Biochemist: How does a small protein grip a helical surface where exposed phenylalanines sit among arginines and acids? Covering the rings means taking water away from charged neighbors too. The target is an aldolase from Magnetospirillum, or possibly one domain of it, and the binder is an 87-residue miniprotein.

Target: MDGPATRHDAKFSHDQDRAFRARIRAVRALGQWAAGRLGLAGAEAESYARSLVETDFELPGDDDVIARLMADLPAGSVGAEEIRLKLLSLIAEEEAGS

Starting binder: NLARYLANLPPEYREGIERNTRRADEYAERLRAGGELSEEEELDFLDILEILIAFLRAQEPDEDPELEARIEEYERLIAEVRRRRAQ

The predicted pose of the binder on its target:
């Protein structure tokens, strides 16, 4: 019969995939940024960043990630709006980068 | 194998992981068959593999040998692609 029908012809699906991948990489980058502010490095920073990605996988939307960072970072060091803007900036960077 | 971990994801994330797992499998199969990837395809494959590893590590793989084995497989694929790019 027909061979494998891996078309890659769904331009709409491809664009959704790029957005998905950009978000996950942005959340990881946000975690690296926060780990730096916590004084973590190497494996500890990587572990923190991966744990933030896990938070994002558990519940959609930005609020849980922001709340986690507000709880983890020193009180008064950053605001929720600053974190939201940082996440948006990182998403834009990941979507523009390749 | 991964179905139970995917069933608990929000739909948009489940679809993203499923789509990217399929694409990673397609790239891996092409390499296994002796084919080549373009530079753009190599970069795409590396990006996908790192995302999939991050997802799998989020599922506490130390308690599930199937997840641990999958992570190791993806890490070997990353090393293979990087080795080819360095040549």
């Amino acid at each position: 019969m027909d061979g494998p029908a891996t078309r890659h012809d769904a331009k709409f699906s491809h664009d959704q995939d790029r957005a998905f991948r950009a978000r996950i990489r942005a959340v990881r980058a946000l975690g690296q940024w926060a780990a730096g502010r916590l004084g973590l490095a190497g494996a500890e920073a990587e572990s923190y960043a991966r744990s933030l990605v896990e938070t994002d996988f558990e519940l959609p939307g930005d609020d849980d990630v922001i709340a986690r960072l507000m709880a983890d970072l020193p009180a008064g060091s950053v605001g929720a709006e600053e974190i939201r803007l940082k996440l948006l900036s990182l998403i834009a960077e990941e979507e523009a980068g390749s | 194998n991964l179905a139970r971990y995917l069933a608990n994801l929000p739909p948009e994330y489940r679809e993203g992981i499923e789509r990217n797992t399929r694409r990673a499998d397609e790239y891996a199969e092409r390499l296994r068959a002796g084919g080549e990837l373009s530079e753009e395809e190599e970069l795409d494959f590396l990006d996908i593999l790192e995302i999939l590893i991050a997802f799998l590590r989020a599922q506490e793989p130390d308690e599930d040998p199937e997840l641990e084995a999958r992570i190791e497989e993806y890490e070997r694929l990353i090393a293979e692609v990087r080795r080819r790019r360095a040549q």

Structural biologist: Every structure and binding effect we discuss is a prediction, not a measurement. The starting binder uses mainly its second and third helices. Its Y13, I17, I51 and F55 cover a nonpolar patch formed by target F20, I24 and F57. Around that patch, binder R19 and R23 pair with target D17, while binder D44 and D47 pair with target R21, and D47 also with target R25. Each trial edits the best binder so far, the template, and is compared with it.

Biochemist: The first trial combines G16->Y, E50->Q and R57->A.

Structural biologist: That variant is predicted to bind much more weakly. Binder Y16 lies against target D17 and F20, Q50 grazes target R28, and A57 removes a positive charge near target R50. Meanwhile, binder Y13 loses its contacts with target R23, I24 and D56. The added ring may displace Y13, but the edits cannot be separated.

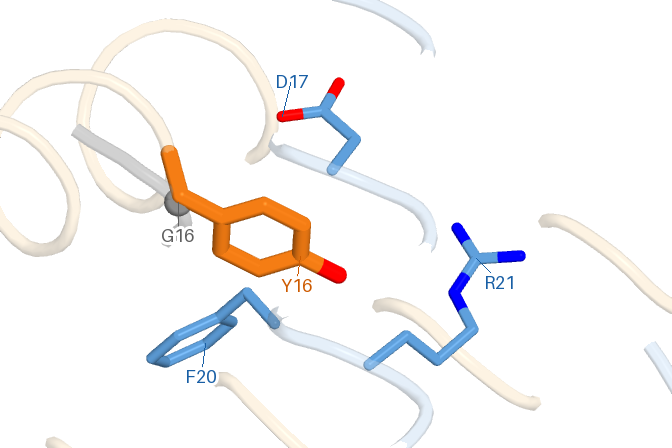
G16->Y near target D17, F20 and R21, with the old side chain gray, the new one orange and target residues blue. Throughout, dashed lines are the polar contacts of just the one model drawn; a bond that most other predictions lack is treated as absent in the text.

Biochemist: What about P10->S, in the loop before helix 2?

Structural biologist: Predicted affinity is higher, and this becomes the template. Serine makes less contact with target P60 than proline does, but binder Y13 gains packing against target R23. A more flexible loop may let the tyrosine settle better.

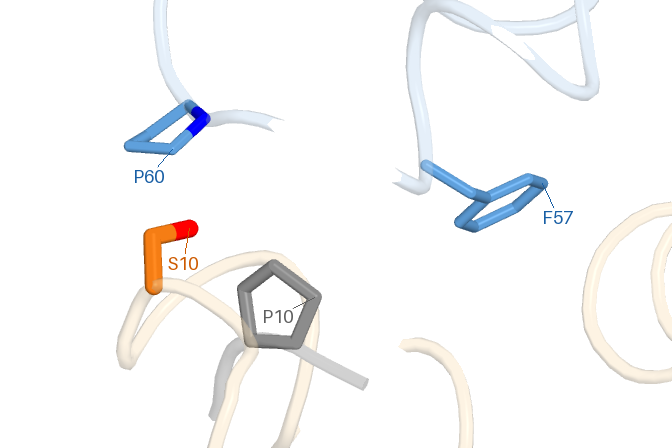
P10->S with target F57 and P60.

Biochemist: Next come I17->Q, I51->E and A54->S together.

Structural biologist: Predicted affinity decreases sharply, and the binder can no longer be placed reliably. In the template, binder I17 touches target F20 and F57, I51 touches F20 and I24, and A54 touches V53 and F57. Polar replacements would be costly to bury there, which probably explains the combined loss.

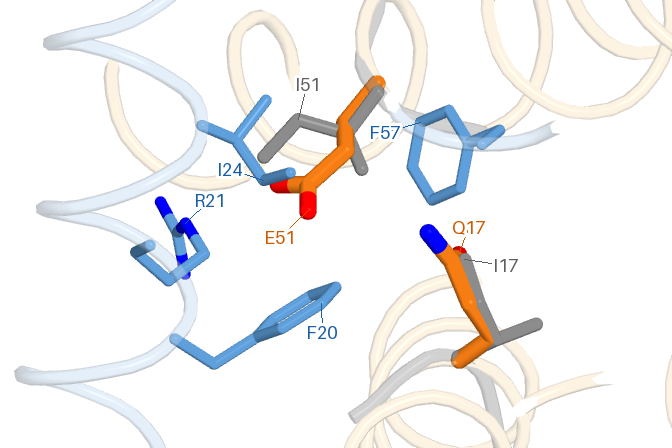
I51->E and I17->Q laid onto the template's pose, with target F20, R21, I24 and F57.

Biochemist: And N8->R, I17->Y and R19->A?

Structural biologist: Predicted affinity is far lower. The binder shifts: its Y17 keeps target F20 but loses F57, A19 gives up the salt bridge to target D17, and R8 only brushes target F57 and E58. New contacts, including a backbone hydrogen bond from binder S10 to target F57, apparently cannot compensate.

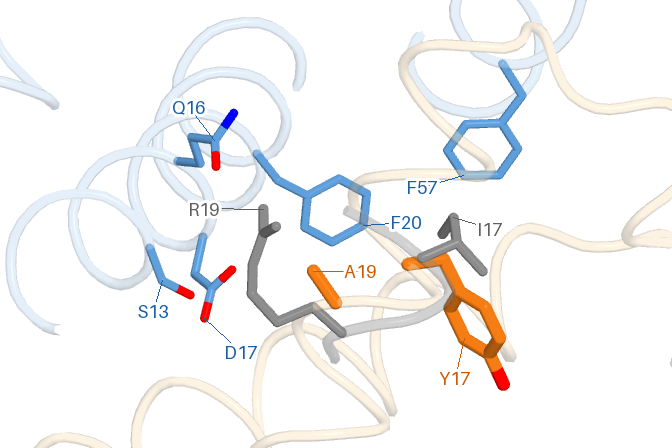
R19->A and I17->Y with target S13, Q16, D17, F20 and F57.

Biochemist: What does R19->A do alone?

Structural biologist: It is predicted to bind more weakly. Binder R19 lies along target Q16 and D17 and pairs with the aspartate, whereas alanine hardly reaches it. Length and positive charge both seem useful here. The loss is smaller than in the previous trial, so the other edits there probably contribute.

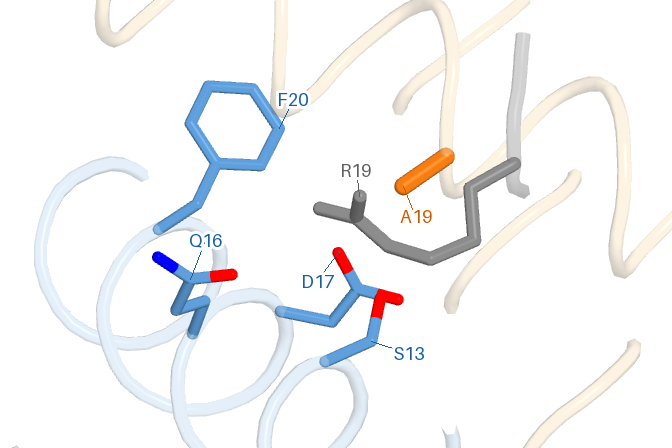
R19->A with target S13, Q16, D17 and F20.

Biochemist: Take I17->L, N20->M and R23->K, all in helix 2.

Structural biologist: Predicted affinity falls steeply. Binder L17 still touches target F20 and F57, but M20 rests against target R21 without asparagine's hydrogen bonds to D17 and R21. Binder K23 loses the salt bridge to D17 while staying near the positive R21. Stripping partners from these charges may be the cost, though no edit is isolated.

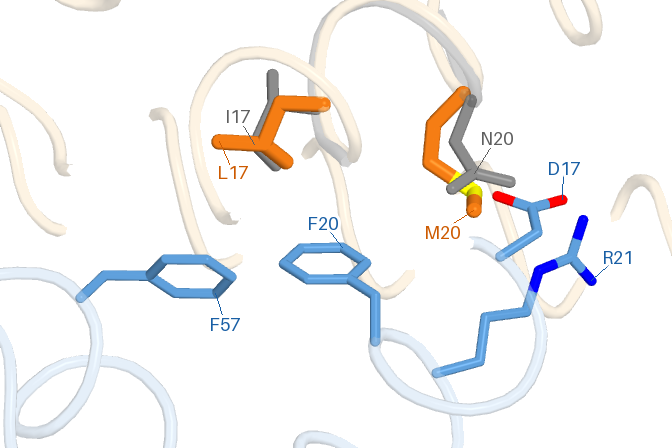
N20->M and I17->L with target D17, F20, R21 and F57.

Biochemist: How do G16->W, D44->A and A58->Y fare?

Structural biologist: They give a much lower predicted affinity, with no dependable binding geometry. Large rings replace binder G16, beside target F20, and A58, against target E54. Alanine also cannot form binder D44's salt bridge to target R21. Crowding, the missing charge or both could be responsible.

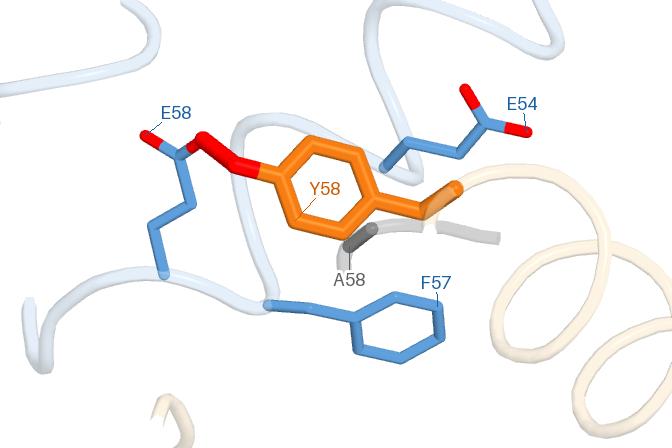
A58->Y with target E54, F57 and E58.

Biochemist: Now D47->N, in helix 3.

Structural biologist: Predicted affinity decreases. Asparagine is about the same size but neutral, and the salt bridges to target R21 and R25 fade to glancing contact. Binder E50 picks up target R28, apparently without making up the difference. That suggests the charge at 47 matters.

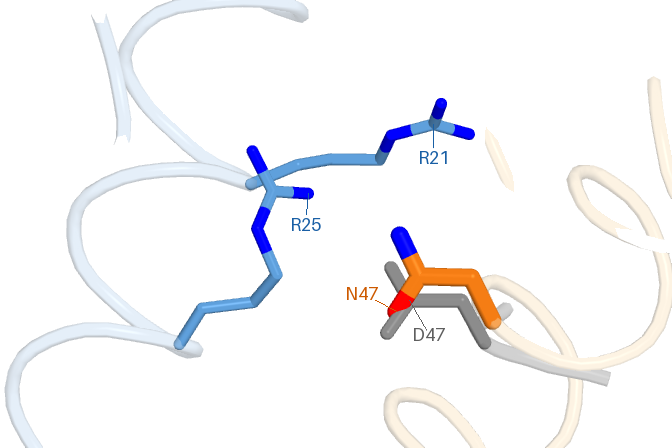
D47->N with target R21 and R25.

Biochemist: And D44->E, one turn away?

Structural biologist: This binder is predicted to bind far more weakly. Its E44 still pairs with target R21, but contacts rearrange elsewhere. Some form, while binder N20 loses its hydrogen bond to target D17, I51 leaves target F20, and Y13 packs less against target R23. The extra methylene may push the interface out of register.

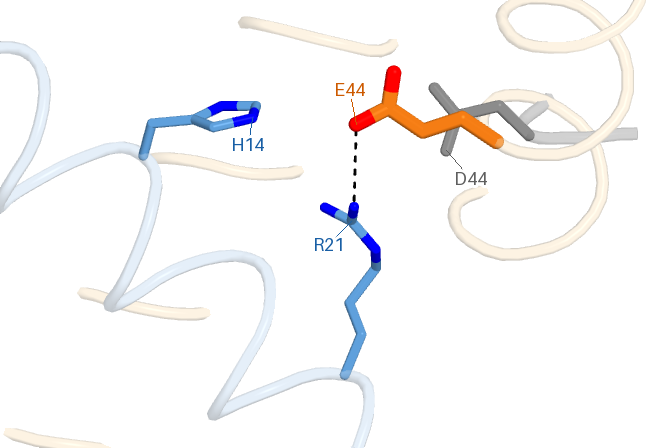
D44->E with target H14 and R21.

Biochemist: What happens with I51->L?

Structural biologist: There is a large drop in predicted affinity. Leucine keeps target F20 but trades I24 for R21. Further along the helix, binder A54 loses target F57 and binder R57 loses target E54. Since the two side chains are isomers, the branching probably governs how this helix seats.

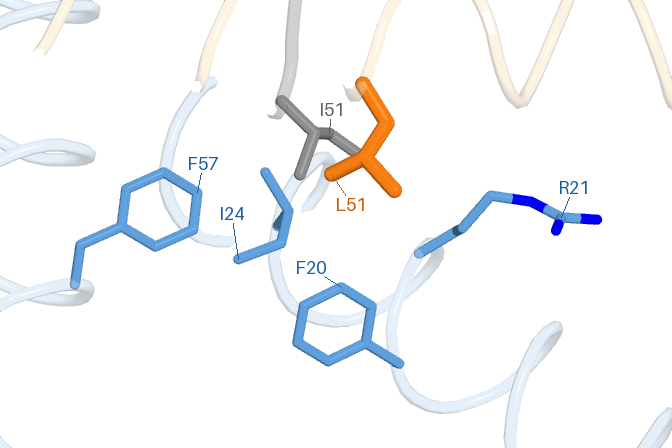
I51->L with target F20, R21, I24 and F57.

Biochemist: The next trial has E12->Q, R19->Q and N20->R.

Structural biologist: Predicted affinity is lower. Binder Q12 skims target Q16, A19 and F20, and the salt bridge to target D17 passes from binder position 19 to the new R20. Binder D44 also loses its pairing with target R21, and D47 with target R25. Moving the arginine may disturb the charge network, but the edits are confounded.

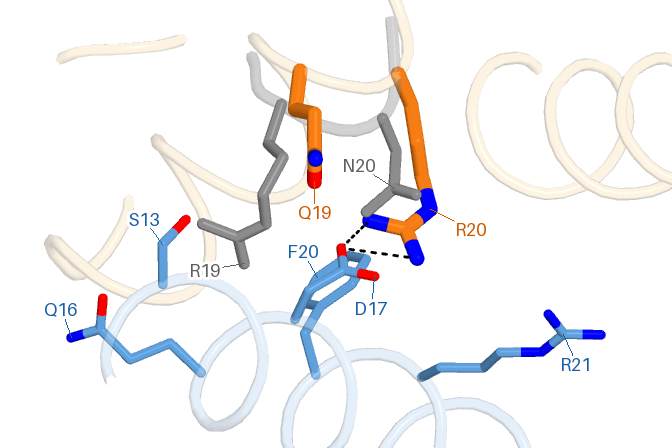
N20->R and R19->Q with target S13, Q16, D17, F20 and R21.

Biochemist: What about E12->L by itself?

Structural biologist: It is predicted to bind more tightly, so the template now carries S10 and L12. Glutamate scarcely meets target F20, whereas leucine rests against both F20 and Q16. Binder R19 also gains a hydrogen bond to target S13, and A58 reaches target F57. A nonpolar group plausibly suits the edge of the aromatic patch better than an acid.

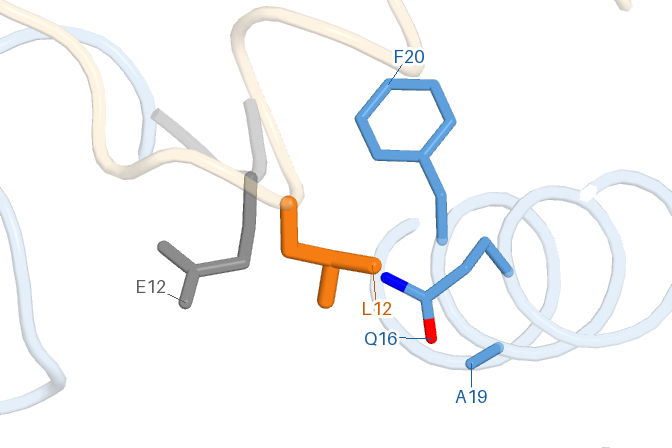
E12->L with target Q16, A19 and F20.

Biochemist: Then E15->Q, R19->K and D47->E.

Structural biologist: Predicted affinity increases, and all three edits join the template. Binder Q15, like the glutamate, only grazes target Q16. Binder K19 keeps the hydrogen bond to target S13 and contact with D17, though not the salt bridge. Binder E47 lies along target R21 and pairs with R21 and R25, where the aspartate pairs with R21 and R28. Its reach may help, but the credit belongs to the group.

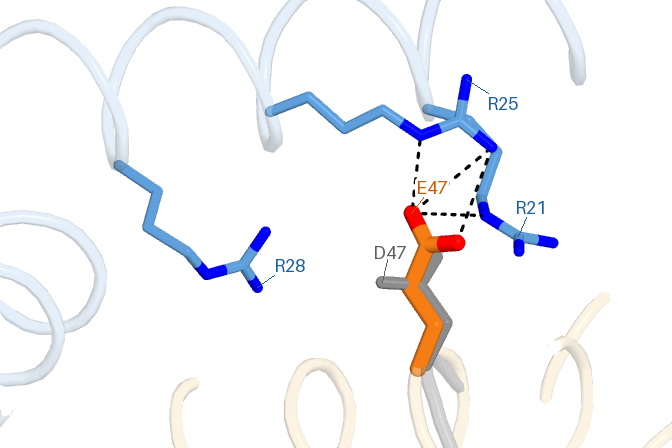
D47->E with target R21, R25 and R28.

Biochemist: How does N20->W compare?

Structural biologist: That variant is predicted to bind more weakly. Tryptophan hydrogen-bonds to target D17 and lies against F20 and R21, but the hydrogen bond to R21 disappears. Binder I51 loses target F20, and A54 loses target V53. The ring seems to gain contact at its neighbors' expense.

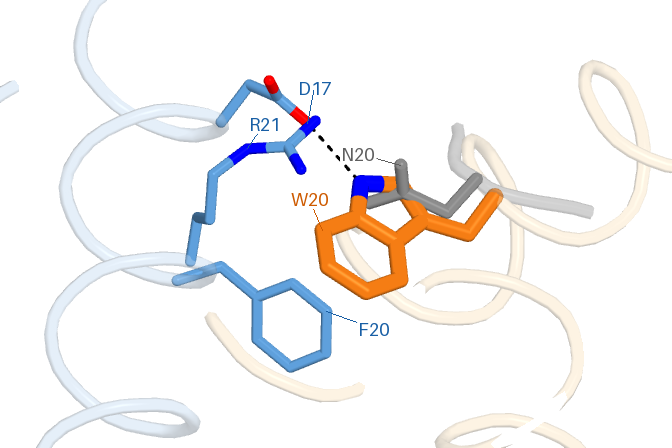
N20->W with target D17, F20 and R21.

Biochemist: And the charge reversal R23->E?

Structural biologist: Predicted affinity is essentially unchanged, so the template keeps arginine. Binder R23 pairs with target D17 but sits near the positive R21. Glutamate pairs with R21 but sits near the negative D17. Either charge meets both attraction and repulsion, which may explain the tie.

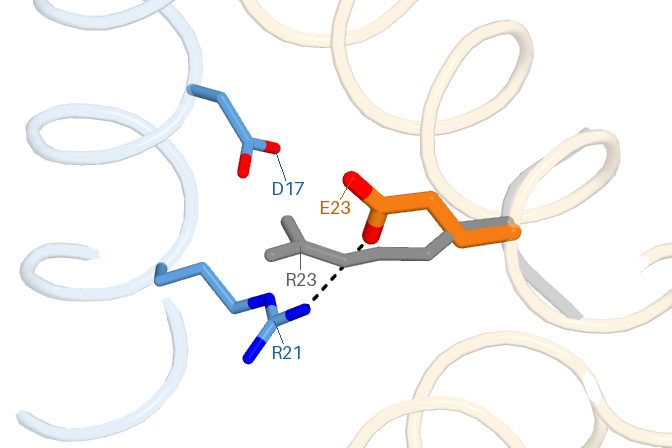
R23->E with target D17 and R21.

Biochemist: Consider I17->A, R23->Y and A58->V.

Structural biologist: Together they lower predicted affinity. Binder A17 loses target F57 and retains only a trace of contact with F20, while Y23 forms no salt bridge to target D17. Binder V58 adds target E58 to its contacts with E54 and F57. A gap over the phenylalanines is a plausible cause, though it is not tested alone.

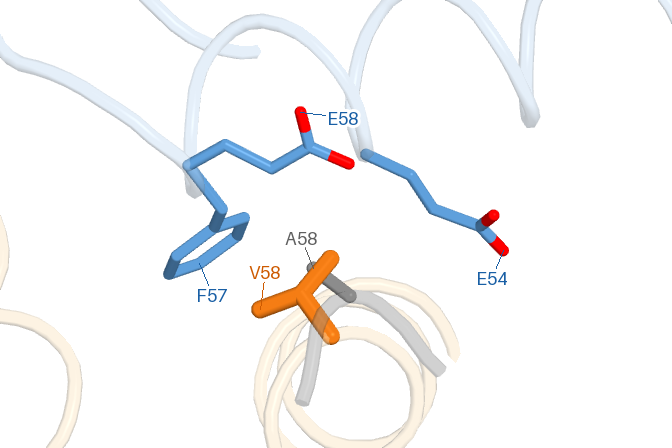
A58->V with target E54, F57 and E58.

Biochemist: What does L12->V do?

Structural biologist: Predicted affinity stays about the same, and leucine remains. Valine touches target Q16 and F20 only lightly, so close packing alone does not explain the earlier gain. Replacing the acid with something nonpolar may matter more than size.

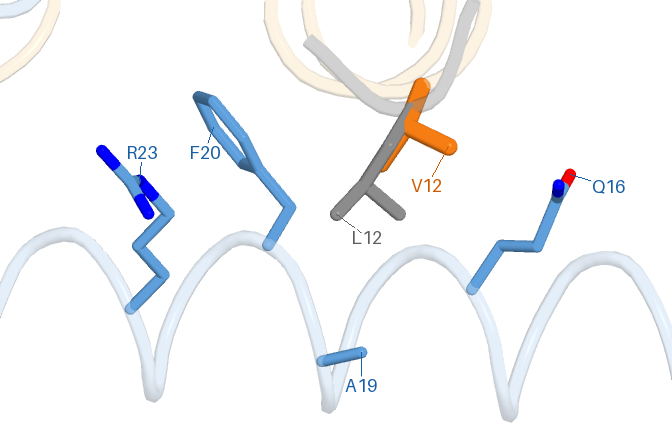
L12->V with target Q16, A19, F20 and R23.

Biochemist: And E47->R?

Structural biologist: It is predicted to bind much more weakly, and no trustworthy arrangement of the complex emerges. Binder E47 pairs with target R21 and R25, so arginine would put a positive charge among positive charges. Repulsion is the likely reason, consistent with the milder loss for neutral asparagine.

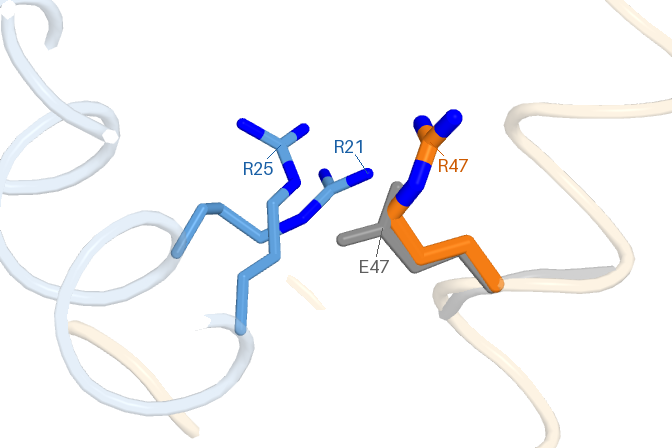
E47->R laid onto the template's pose, with target R21 and R25.

Biochemist: Which design comes out best overall?

Structural biologist: The template carrying P10->S, E12->L, E15->Q, R19->K and D47->E. Its predicted affinity is much higher than the starting binder's, and its interface is modelled with confidence.

Final binder: NLARYLANLSPLYRQGIEKNTRRADEYAERLRAGGELSEEEELDFLEILEILIAFLRAQEPDEDPELEARIEEYERLIAEVRRRRAQ

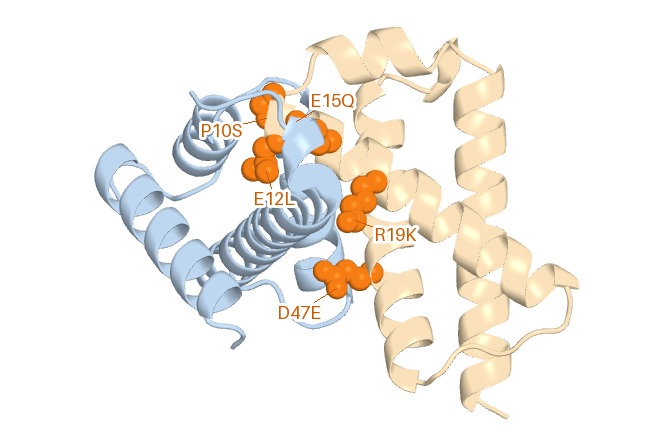
The final complex, with the target pale blue, the binder pale orange and side chains that differ from the start as orange spheres.

Biochemist: So what does this target want from a binder?

Structural biologist: The predictions favor a closely fitted nonpolar center over target F20, I24 and F57. Binder Y13, I17, I51, A54, F55 and A58 supply it, with Y13 also hydrogen-bonding to target D56. Isoleucine is preferred to leucine at 51, while binder position 12 accepts leucine or valine, and serine beats proline at 10.

Around that center, they favor acids facing the target's arginines: the short aspartate at binder 44 and a negative charge at 47. Near target D17, they favor a long, basic side chain at binder 19 and a small hydrogen-bonding asparagine at 20, while 23 tolerates either charge.

They argue against neutralizing or reversing the charge at binder 47, lengthening 44, trimming 19 to alanine or putting tryptophan at 20. On the weaker evidence of combined edits, they also disfavor large rings at binder 16 and polar or undersized side chains in the nonpolar center.